The target is a VOC domain-containing protein from Paenibacillus wynnii: MLRVATVEIPVTDLDESISWYSKYLGTTILTKTNHTAMLTCSTTNSPGNPTLYLVETSDNERLSFRSSHTGITHSVIDFYVPDLESFHAFLAENGVQVSPLHLFPDTKGLGGFGFSDSSGNSFGATNIVHS

The starting binder is a nanobody, numbered here sequentially along its chain: EVQLVESGGGLVQPGGSLRLSCTTSTSGFSILITGWYRQAPGKQRELVASIFNDGSTNYADSMKGRFTISRDNARNTVFLEMNNLTTEDTAVYYCNAAGFDEEGYFKSYWGQGTQVTVSS

The two are predicted to dock like this:
């Protein structure tokens, strides 16, 4: 069975980004080199939970893309966050760039929002489970 | 799990000072950030100040210079020193502790609140 093992993320300053990811996403370091770091969001070693691989680069490309059909900019990675409202408030109150919290009508609090890391990568947060 | 106990509220005259305490106990959870919030009657709950486990702090703009947040790691206690209080500071003050559990999920826990009343 194929699984997503690792998501690779370009960052501007490795040490600053390790600190940012630890502080706002709760990551820990699995391994580190001079220009890369493998991070995990979980202390349990679940094979289905991908790692985050930060790669320091002077390149300007970051994780996002634009749909040519709608004009909407999409994040490449969406994190599952069961307490979406509390996480949105946490990020917003502590200076992380976030979009407005969007809750779908008649879903009793399902929705999402976007946020950016310190290097300009765009992510989503959602409490929707896709099974 | 996280349990939080606030204390130190009470009645104080305008211009007075209070020190609030939030003592935490945890099981299976590491606190990343502890914050003080307040809710005046008829108003929404608002951030007052927060402190990360690395010691960095954040203050609401309206609280800067009058309130100080600090931590005593040996006692698992976060303090809010409130100075030069006015009647507009009257509210229930709540402690909040948040962080990521062992599965990596963000969780947030609230105390029961402590009343602060500023009245002549």
């Amino acid at each position: 069975m194929l699984r997503v093992a690792t998501v690779e993320i370009p960052v501007t300053d490795l040490d600053e980004s390790i600190s940012w990811y630890s502080k706002y996403l709760g990551t820990t370091i699995l391994t580190k080199t001079n220009h890369t770091a493998m991070l995990t969001c979980s202390t349990t070693n679940s094979p289905g939970n991908p790692t985050l691989y930060l790669v320091e680069t002077s390149d300007n490309e970051r994780l996002s893309f634009r749909s040519s059909h709608t004009g909407i900019t999409h994040s490449v990675i969406d994190f599952y966050v069961p307490d979406l409202e509390s996480f949105h408030a946490f990020l917003a109150e502590n200076g992380v760039q976030v979009s407005p919290l969007h809750l779908f009508p008649d879903t009793k609090g399902l929705g999402g929002f976007g946020f950016s890391d310190s290097s300009g990568n765009s992510f989503g947060a959602t409490n929707i489970v896709h099974s | 799990e996280v349990q939080l106990v606030e204390s130190g509220g009470g009645l104080v005259q305008p211009g007075g000072s209070l020190r609030l305490s939030c003592t935490t106990s945890t099981s299976g959870f590491s606190i990343l950030i502890t914050g003080w919030y307040r809710q005046a009657p008829g108003k929404q709950r608002e951030l007052v100040a927060s402190i990360f486990n690395d010691g960095s702090t954040n203050y609401a703009d309206s609280m800067k210079g009058r309130f100080t947040i600090s931590r005593d790691n040996a006692r698992n206690t976060v303090f809010l020193e409130m100075n030069n209080l006015t009647t507009e500071d009257t509210a229930v003050y709540y402690c909040n502790a948040a962080g990521f559990d062992e599965e990596g999920y963000f969780k947030s826990y609230w105390g029961q609140g402590t009343q602060v009343t500023v009245s002549s």

The site combined two helical stretches of the target, one carrying K23, Y24 and L25 and the other S86, F87, F90, E93 and N94, with loops around G26, S42 and P82. It offered aromatic surface alongside charged and polar groups. All structures and binding outcomes here came from computation, and none was measured. Each round altered the reference, meaning the leading design at that point, and was compared with it.

In round 1, following F52Y, the complex showed greatly impaired predicted binding. In CDR2, F52 had rested against the target's K23, F90 and N94. Tyrosine adds only a hydroxyl, which may have been hard to accommodate there, but the variant could not be placed reliably enough to tell.

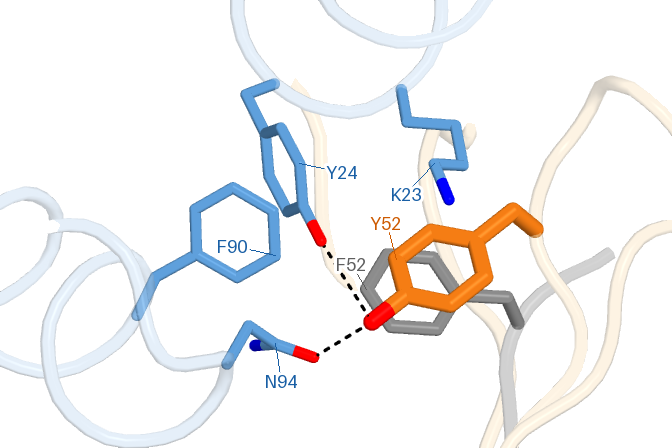
F52Y near target K23, Y24, F90 and N94, with the old side chain gray, the new one orange and target residues blue. Dashes in these pictures mark polar contacts in a single prediction; the text counts only contacts that most of the models share.

For round 2's F100V/F106V, modelled association was strongly disfavored relative to the reference. In CDR3, F100 had covered target Y24, L25, G26 and F87, and F106 had covered S86, F87 and F90. No dependable binding arrangement emerged, plausibly because two short valines could not fill the space of two rings.

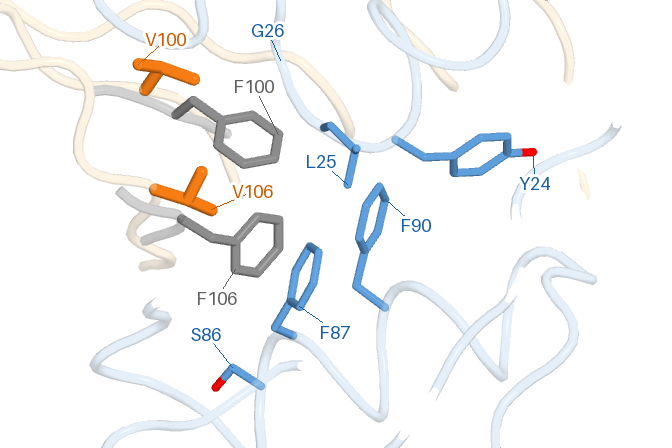
F100V/F106V laid onto the earlier design's pose, with target Y24, L25, G26, S86, F87 and F90.

In round 3, the computed effect of L32T was favorable. The CDR1 leucine had leaned on target K23 and F90, whereas threonine hydrogen-bonded to the K23 backbone, and binder F52 now reached target Y24. These gains apparently outweighed losing F100's contact with target F87 and E102's backbone bond to target S42. L32T was carried forward.

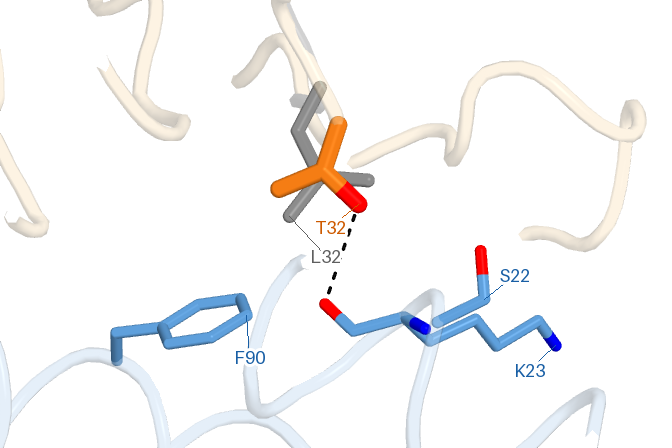
L32T beside target S22, K23 and F90.

After F100W/F106L in round 4, predicted binding was much weaker. Tryptophan kept the contacts with target Y24, L25 and G26 and added F87, but leucine held only F90, giving up S86 and F87. Binder F52 also came away from target F90 and N94, although S50 and N58 picked up N94. The aromatic fit seemed disturbed, with neither substitution separable as the cause.

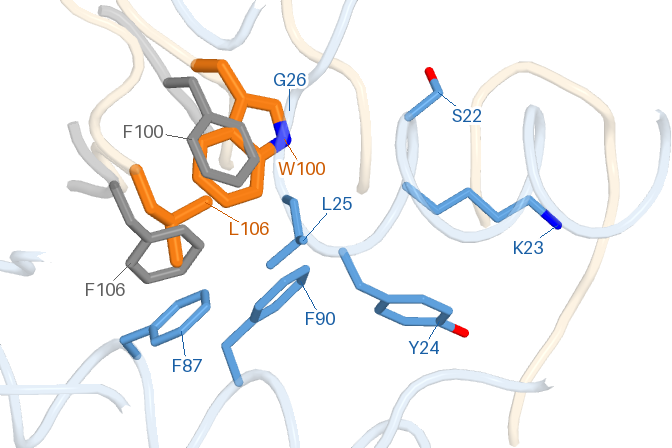
F100W/F106L with target Y24, L25, G26, F87 and F90.

With F52M in round 5, computed association fell far behind the reference. Methionine still met target K23 and F90 but missed Y24 and N94, and binder S56 lost its hydrogen bond to K23. Hydrophobicity alone appeared insufficient where a flat ring had bridged both helices.

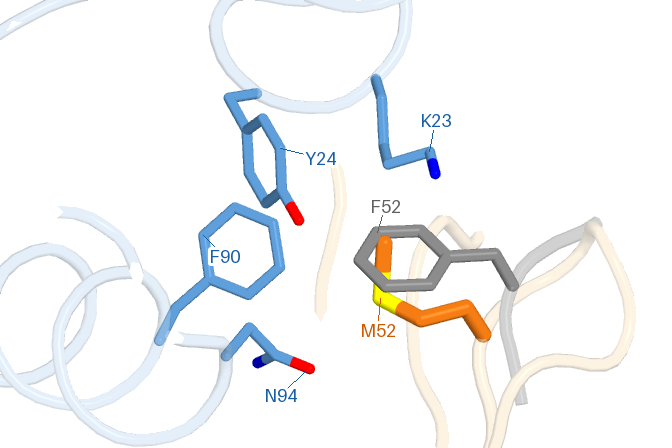
F52M among target K23, Y24, F90 and N94.

The predicted effect of F100Y in round 6 was unfavorable. Tyrosine preserved the contacts with target Y24, L25 and G26 and added a hydrogen bond to the Y24 backbone. The contacts alone did not explain the decline, though a hydroxyl can cost more to strip of water than its new bond repays.

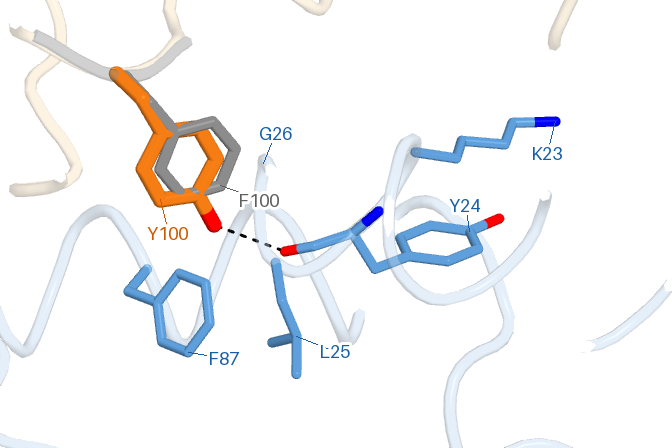
F100Y against target Y24, L25 and G26.

Following I33R/E103D in round 7, the complex showed improved predicted binding. In CDR1, arginine kept isoleucine's contact with target F90 and added a salt bridge to E93. In CDR3, glutamate had only grazed target C41, S42 and T44, while the shorter aspartate hydrogen-bonded to T44. Binder A98 and E102 also gained contact with target F90 and T44, respectively. Either substitution could have helped, and both entered the reference.

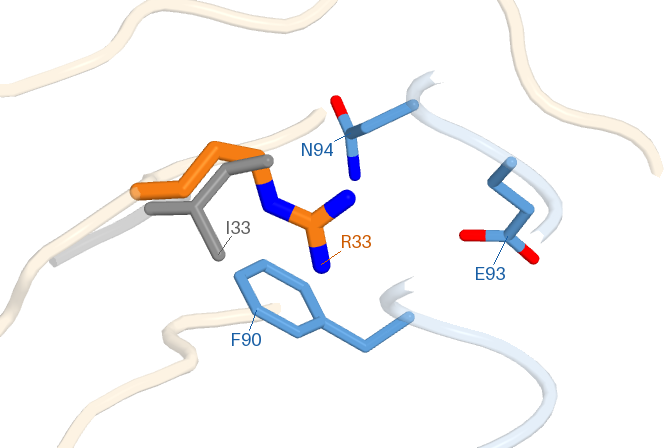
I33R near target F90, E93 and N94.

For D54Y/D103K in round 8, modelled association was heavily disfavored. D54, in CDR2, had formed a salt bridge with target K23, while tyrosine found no lasting partner. Lysine at 103 gave up the bond to target T44 and merely brushed C41 and S42, and binder E102 left T44 too. Both aspartates had probably been useful polar anchors.

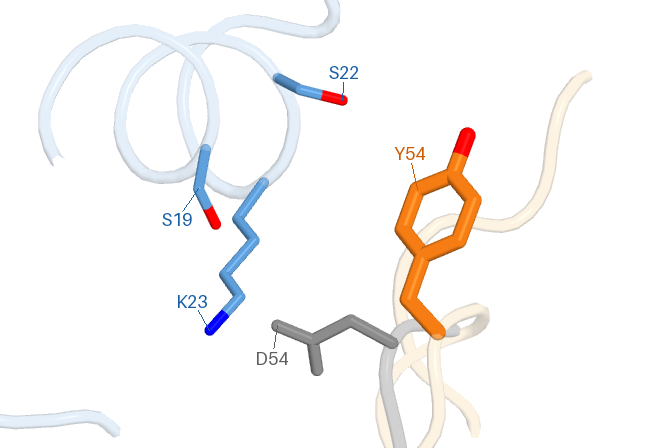
D54Y near target S19, S22 and K23.

In round 9, the computed effect of F100E/D103F/F106H was strongly unfavorable. This put polar side chains where rings had covered the target's Y24–G26 and S86–F90 patches, and a ring where aspartate had bonded to T44. The chemistry looked mismatched, but the complex was too uncertain to reveal new contacts.

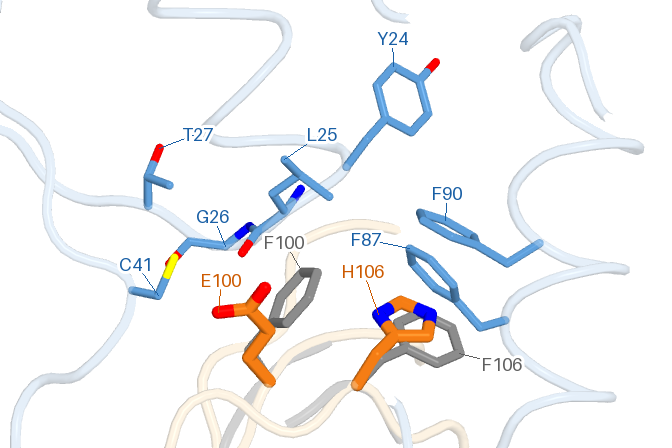
F100E and F106H laid onto the earlier design's pose, with target Y24, L25, G26, F87 and F90.

After T32W/R33K/F52N in round 10, predicted binding dropped sharply. Tryptophan replaced the small threonine bonded to the target's K23 backbone, lysine replaced the arginine paired with E93, and asparagine removed the ring between the helices. Crowding and lost hydrophobic contact were both plausible, but no trustworthy placement was found.

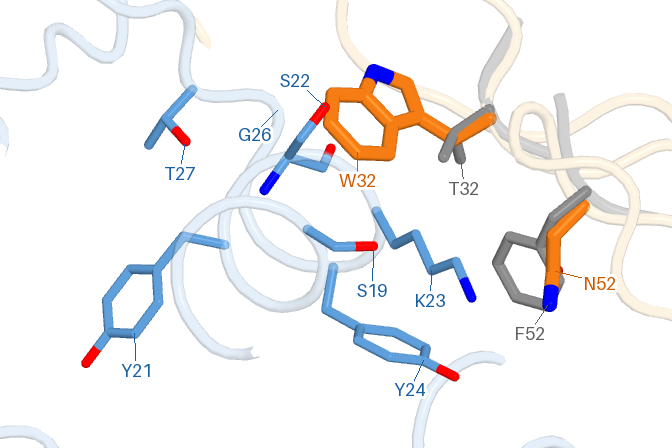
T32W and F52N laid onto the earlier design's pose, with target S22, K23 and Y24.

With F52E/N58R in round 11, computed association was far poorer than the reference's. Glutamate formed a salt bridge with target K23 and a hydrogen bond to Y24, but abandoned F90 and N94. Arginine, also in CDR2, kept asparagine's bond to the target's E93 backbone and lay against that residue. Binder T32 lost K23 and F90, and S56 lost K23, so the new polar contacts seemed a poor trade.

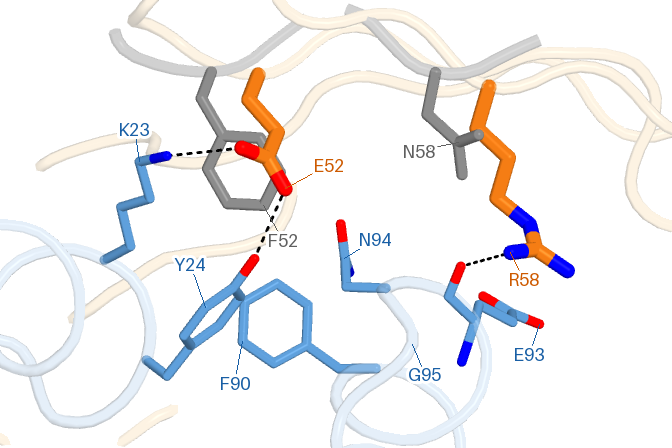
F52E/N58R with target K23, Y24, F90, E93 and N94.

The predicted effect of N58H/F100P/F106W in round 12 was roughly neutral. Histidine kept the bond to the target's E93 backbone and touched N94. Proline retained only target G26, while tryptophan held S86, F87 and F90 and extended to V81. The salt bridges from binder R33 and D54 disappeared as T32, L47 and S50 made new contacts. Gains may have offset losses, and the reference stayed unchanged.

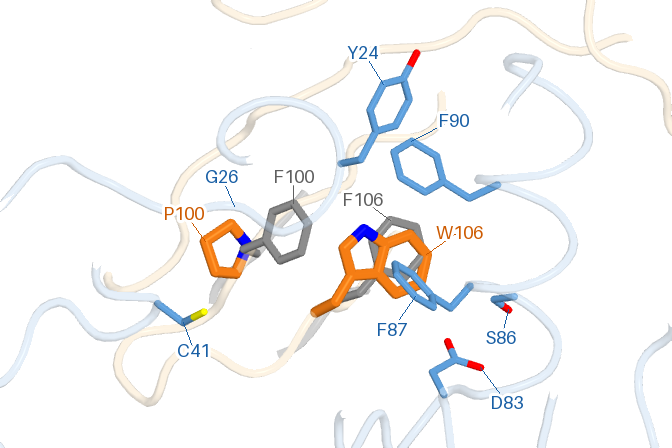
F100P and F106W with target Y24, G26, S86, F87 and F90.

Following R33T/A98Y/S108A in round 13, the complex showed better predicted binding. Threonine surrendered the salt bridge to target E93 and scarcely reached F90, while in CDR3 tyrosine replaced alanine against F90. Position 108 remained marginal, near target S86. Binder N58 gained a hydrogen bond to target N94, and E102 lost contact with T44. Perhaps shrinking residue 33 made room for the new ring, though no substitution was isolated. All three were kept.

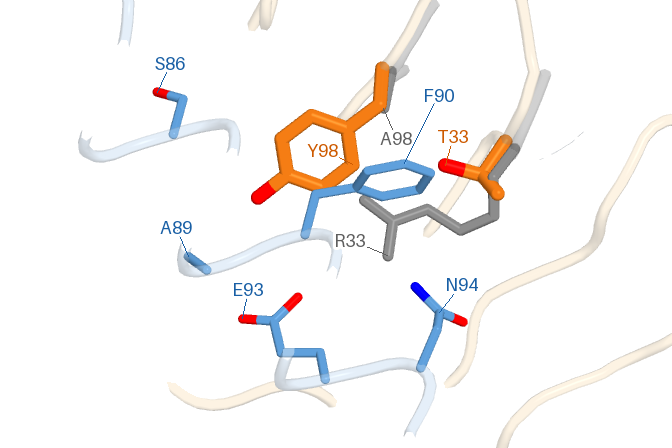
R33T and A98Y near target S86, F90, E93 and N94.

For Y98F/D103E/F106P in round 14, modelled association was strongly disfavored. F98 spread from target F90 onto S86 and F87, but proline at 106 met only V81 and F87, and the longer glutamate missed T44. Binder T32 lost target F90, and E102 lost a backbone bond to S42 that had reappeared in the reference. The ring at 98 apparently could not cover these losses.

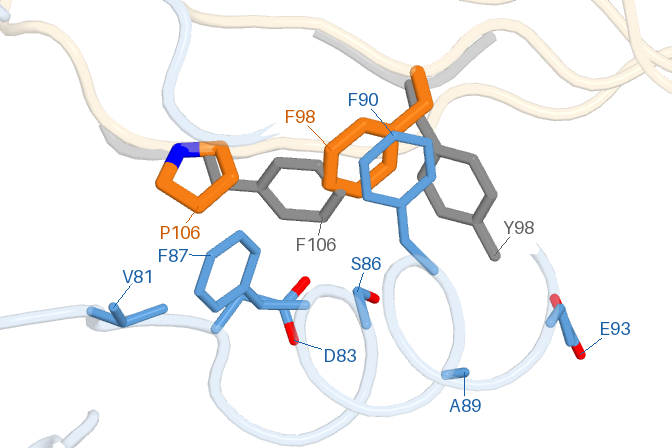
Y98F and F106P with target V81, S86, F87 and F90.

In round 15, the computed effect of F106Y was severely unfavorable. Phenylalanine had nestled against target S86, F87 and F90, and adding a hydroxyl left no credible docked arrangement. Since the larger tryptophan had been accommodated in round 12, albeit with other changes, polarity at the ring's tip seemed a likelier problem than bulk alone.

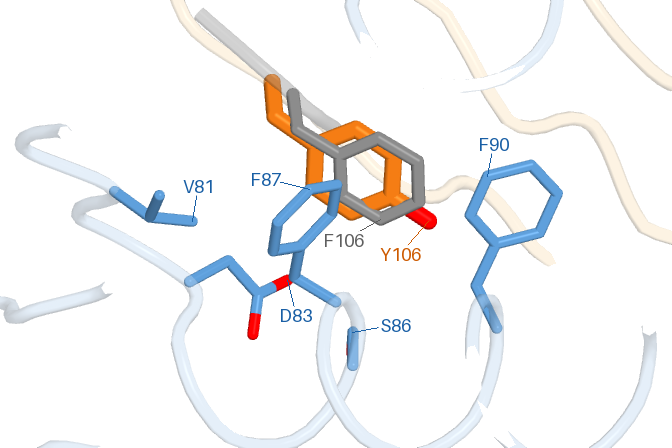
F106Y near target V81, S86, F87 and F90.

After Y98F alone in round 16, predicted binding was weaker. Both rings lay against target F90, and the only contact lost was binder E102's backbone bond to target S42. Here the hydroxyl was preferred, although the contacts offered no direct reason.

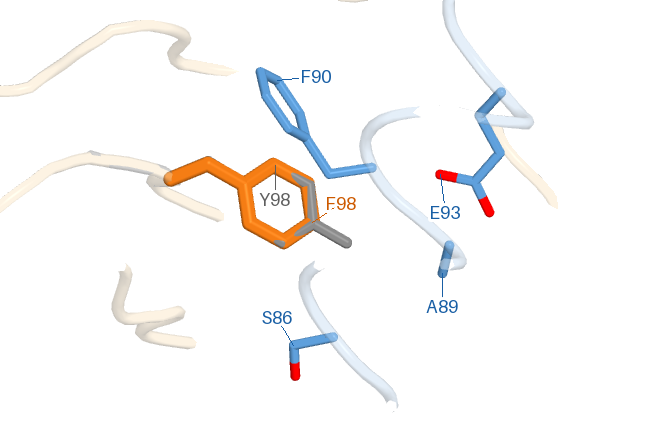
Y98F beside target S86, A89, F90 and E93.

With F52E/Y105L in round 17, computed association fell well below the reference's. Glutamate again paired with target K23 but left Y24, F90 and N94. In CDR3, leucine kept target P82 but lost tyrosine's contact with Y80. Binder T32, S56 and N58 also shed contacts, suggesting once more that a salt bridge could not replace the ring at 52.

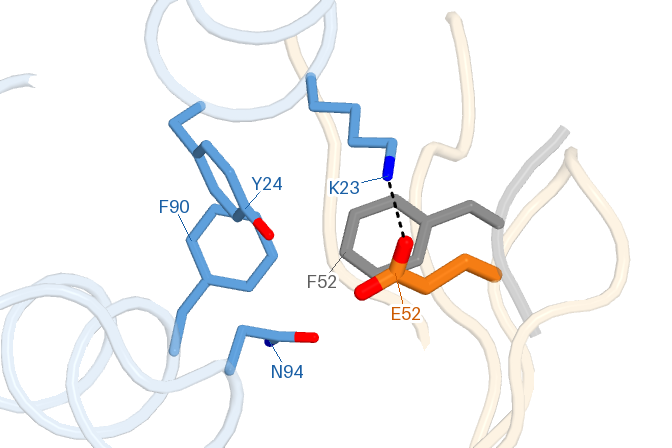
F52E among target K23, Y24, F90 and N94.

The best design overall came from round 13 and differed from the start by L32T/I33T/A98Y/E103D/S108A. Its predicted binding was far better, with a confidently modelled interface. Its sequence was: EVQLVESGGGLVQPGGSLRLSCTTSTSGFSITTTGWYRQAPGKQRELVASIFNDGSTNYADSMKGRFTISRDNARNTVFLEMNNLTTEDTAVYYCNAYGFDEDGYFKAYWGQGTQVTVSS

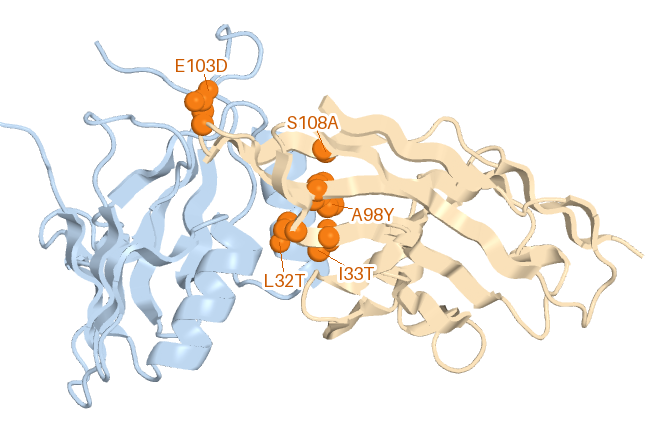
The whole final complex, with the target pale blue, the binder pale orange and side chains that differ from the start as orange spheres.

Against this target, the predictions favored an aromatic core around F90. That meant phenylalanine at binder position 52 to bridge the helices, phenylalanine at 106 against target S86, F87 and F90, and tyrosine at 98 on F90. Binder F100 covered target Y24–G26, and Y105 covered Y80 and P82, though 105 was never changed alone.

Around that core, the favored designs used mostly short polar side chains: binder T32, D54 and S56 for target K23, N58 for E93 and N94, and D103 for T44. Framework Y37 also held target E93, and the backbone of E102 held S42 and T43. A salt bridge from position 33 was dispensable.

The predictions argued against adding a hydroxyl at 52, 100 or 106, removing the one at 98, or trading the ring at 52 for a flexible or charged side chain. Designs with a smaller residue at 106 or without the aspartate gained at 103 also fared poorly, always alongside other changes. An extra hydrogen bond or salt bridge was no guarantee of better predicted binding, especially when it came at the expense of aromatic contact.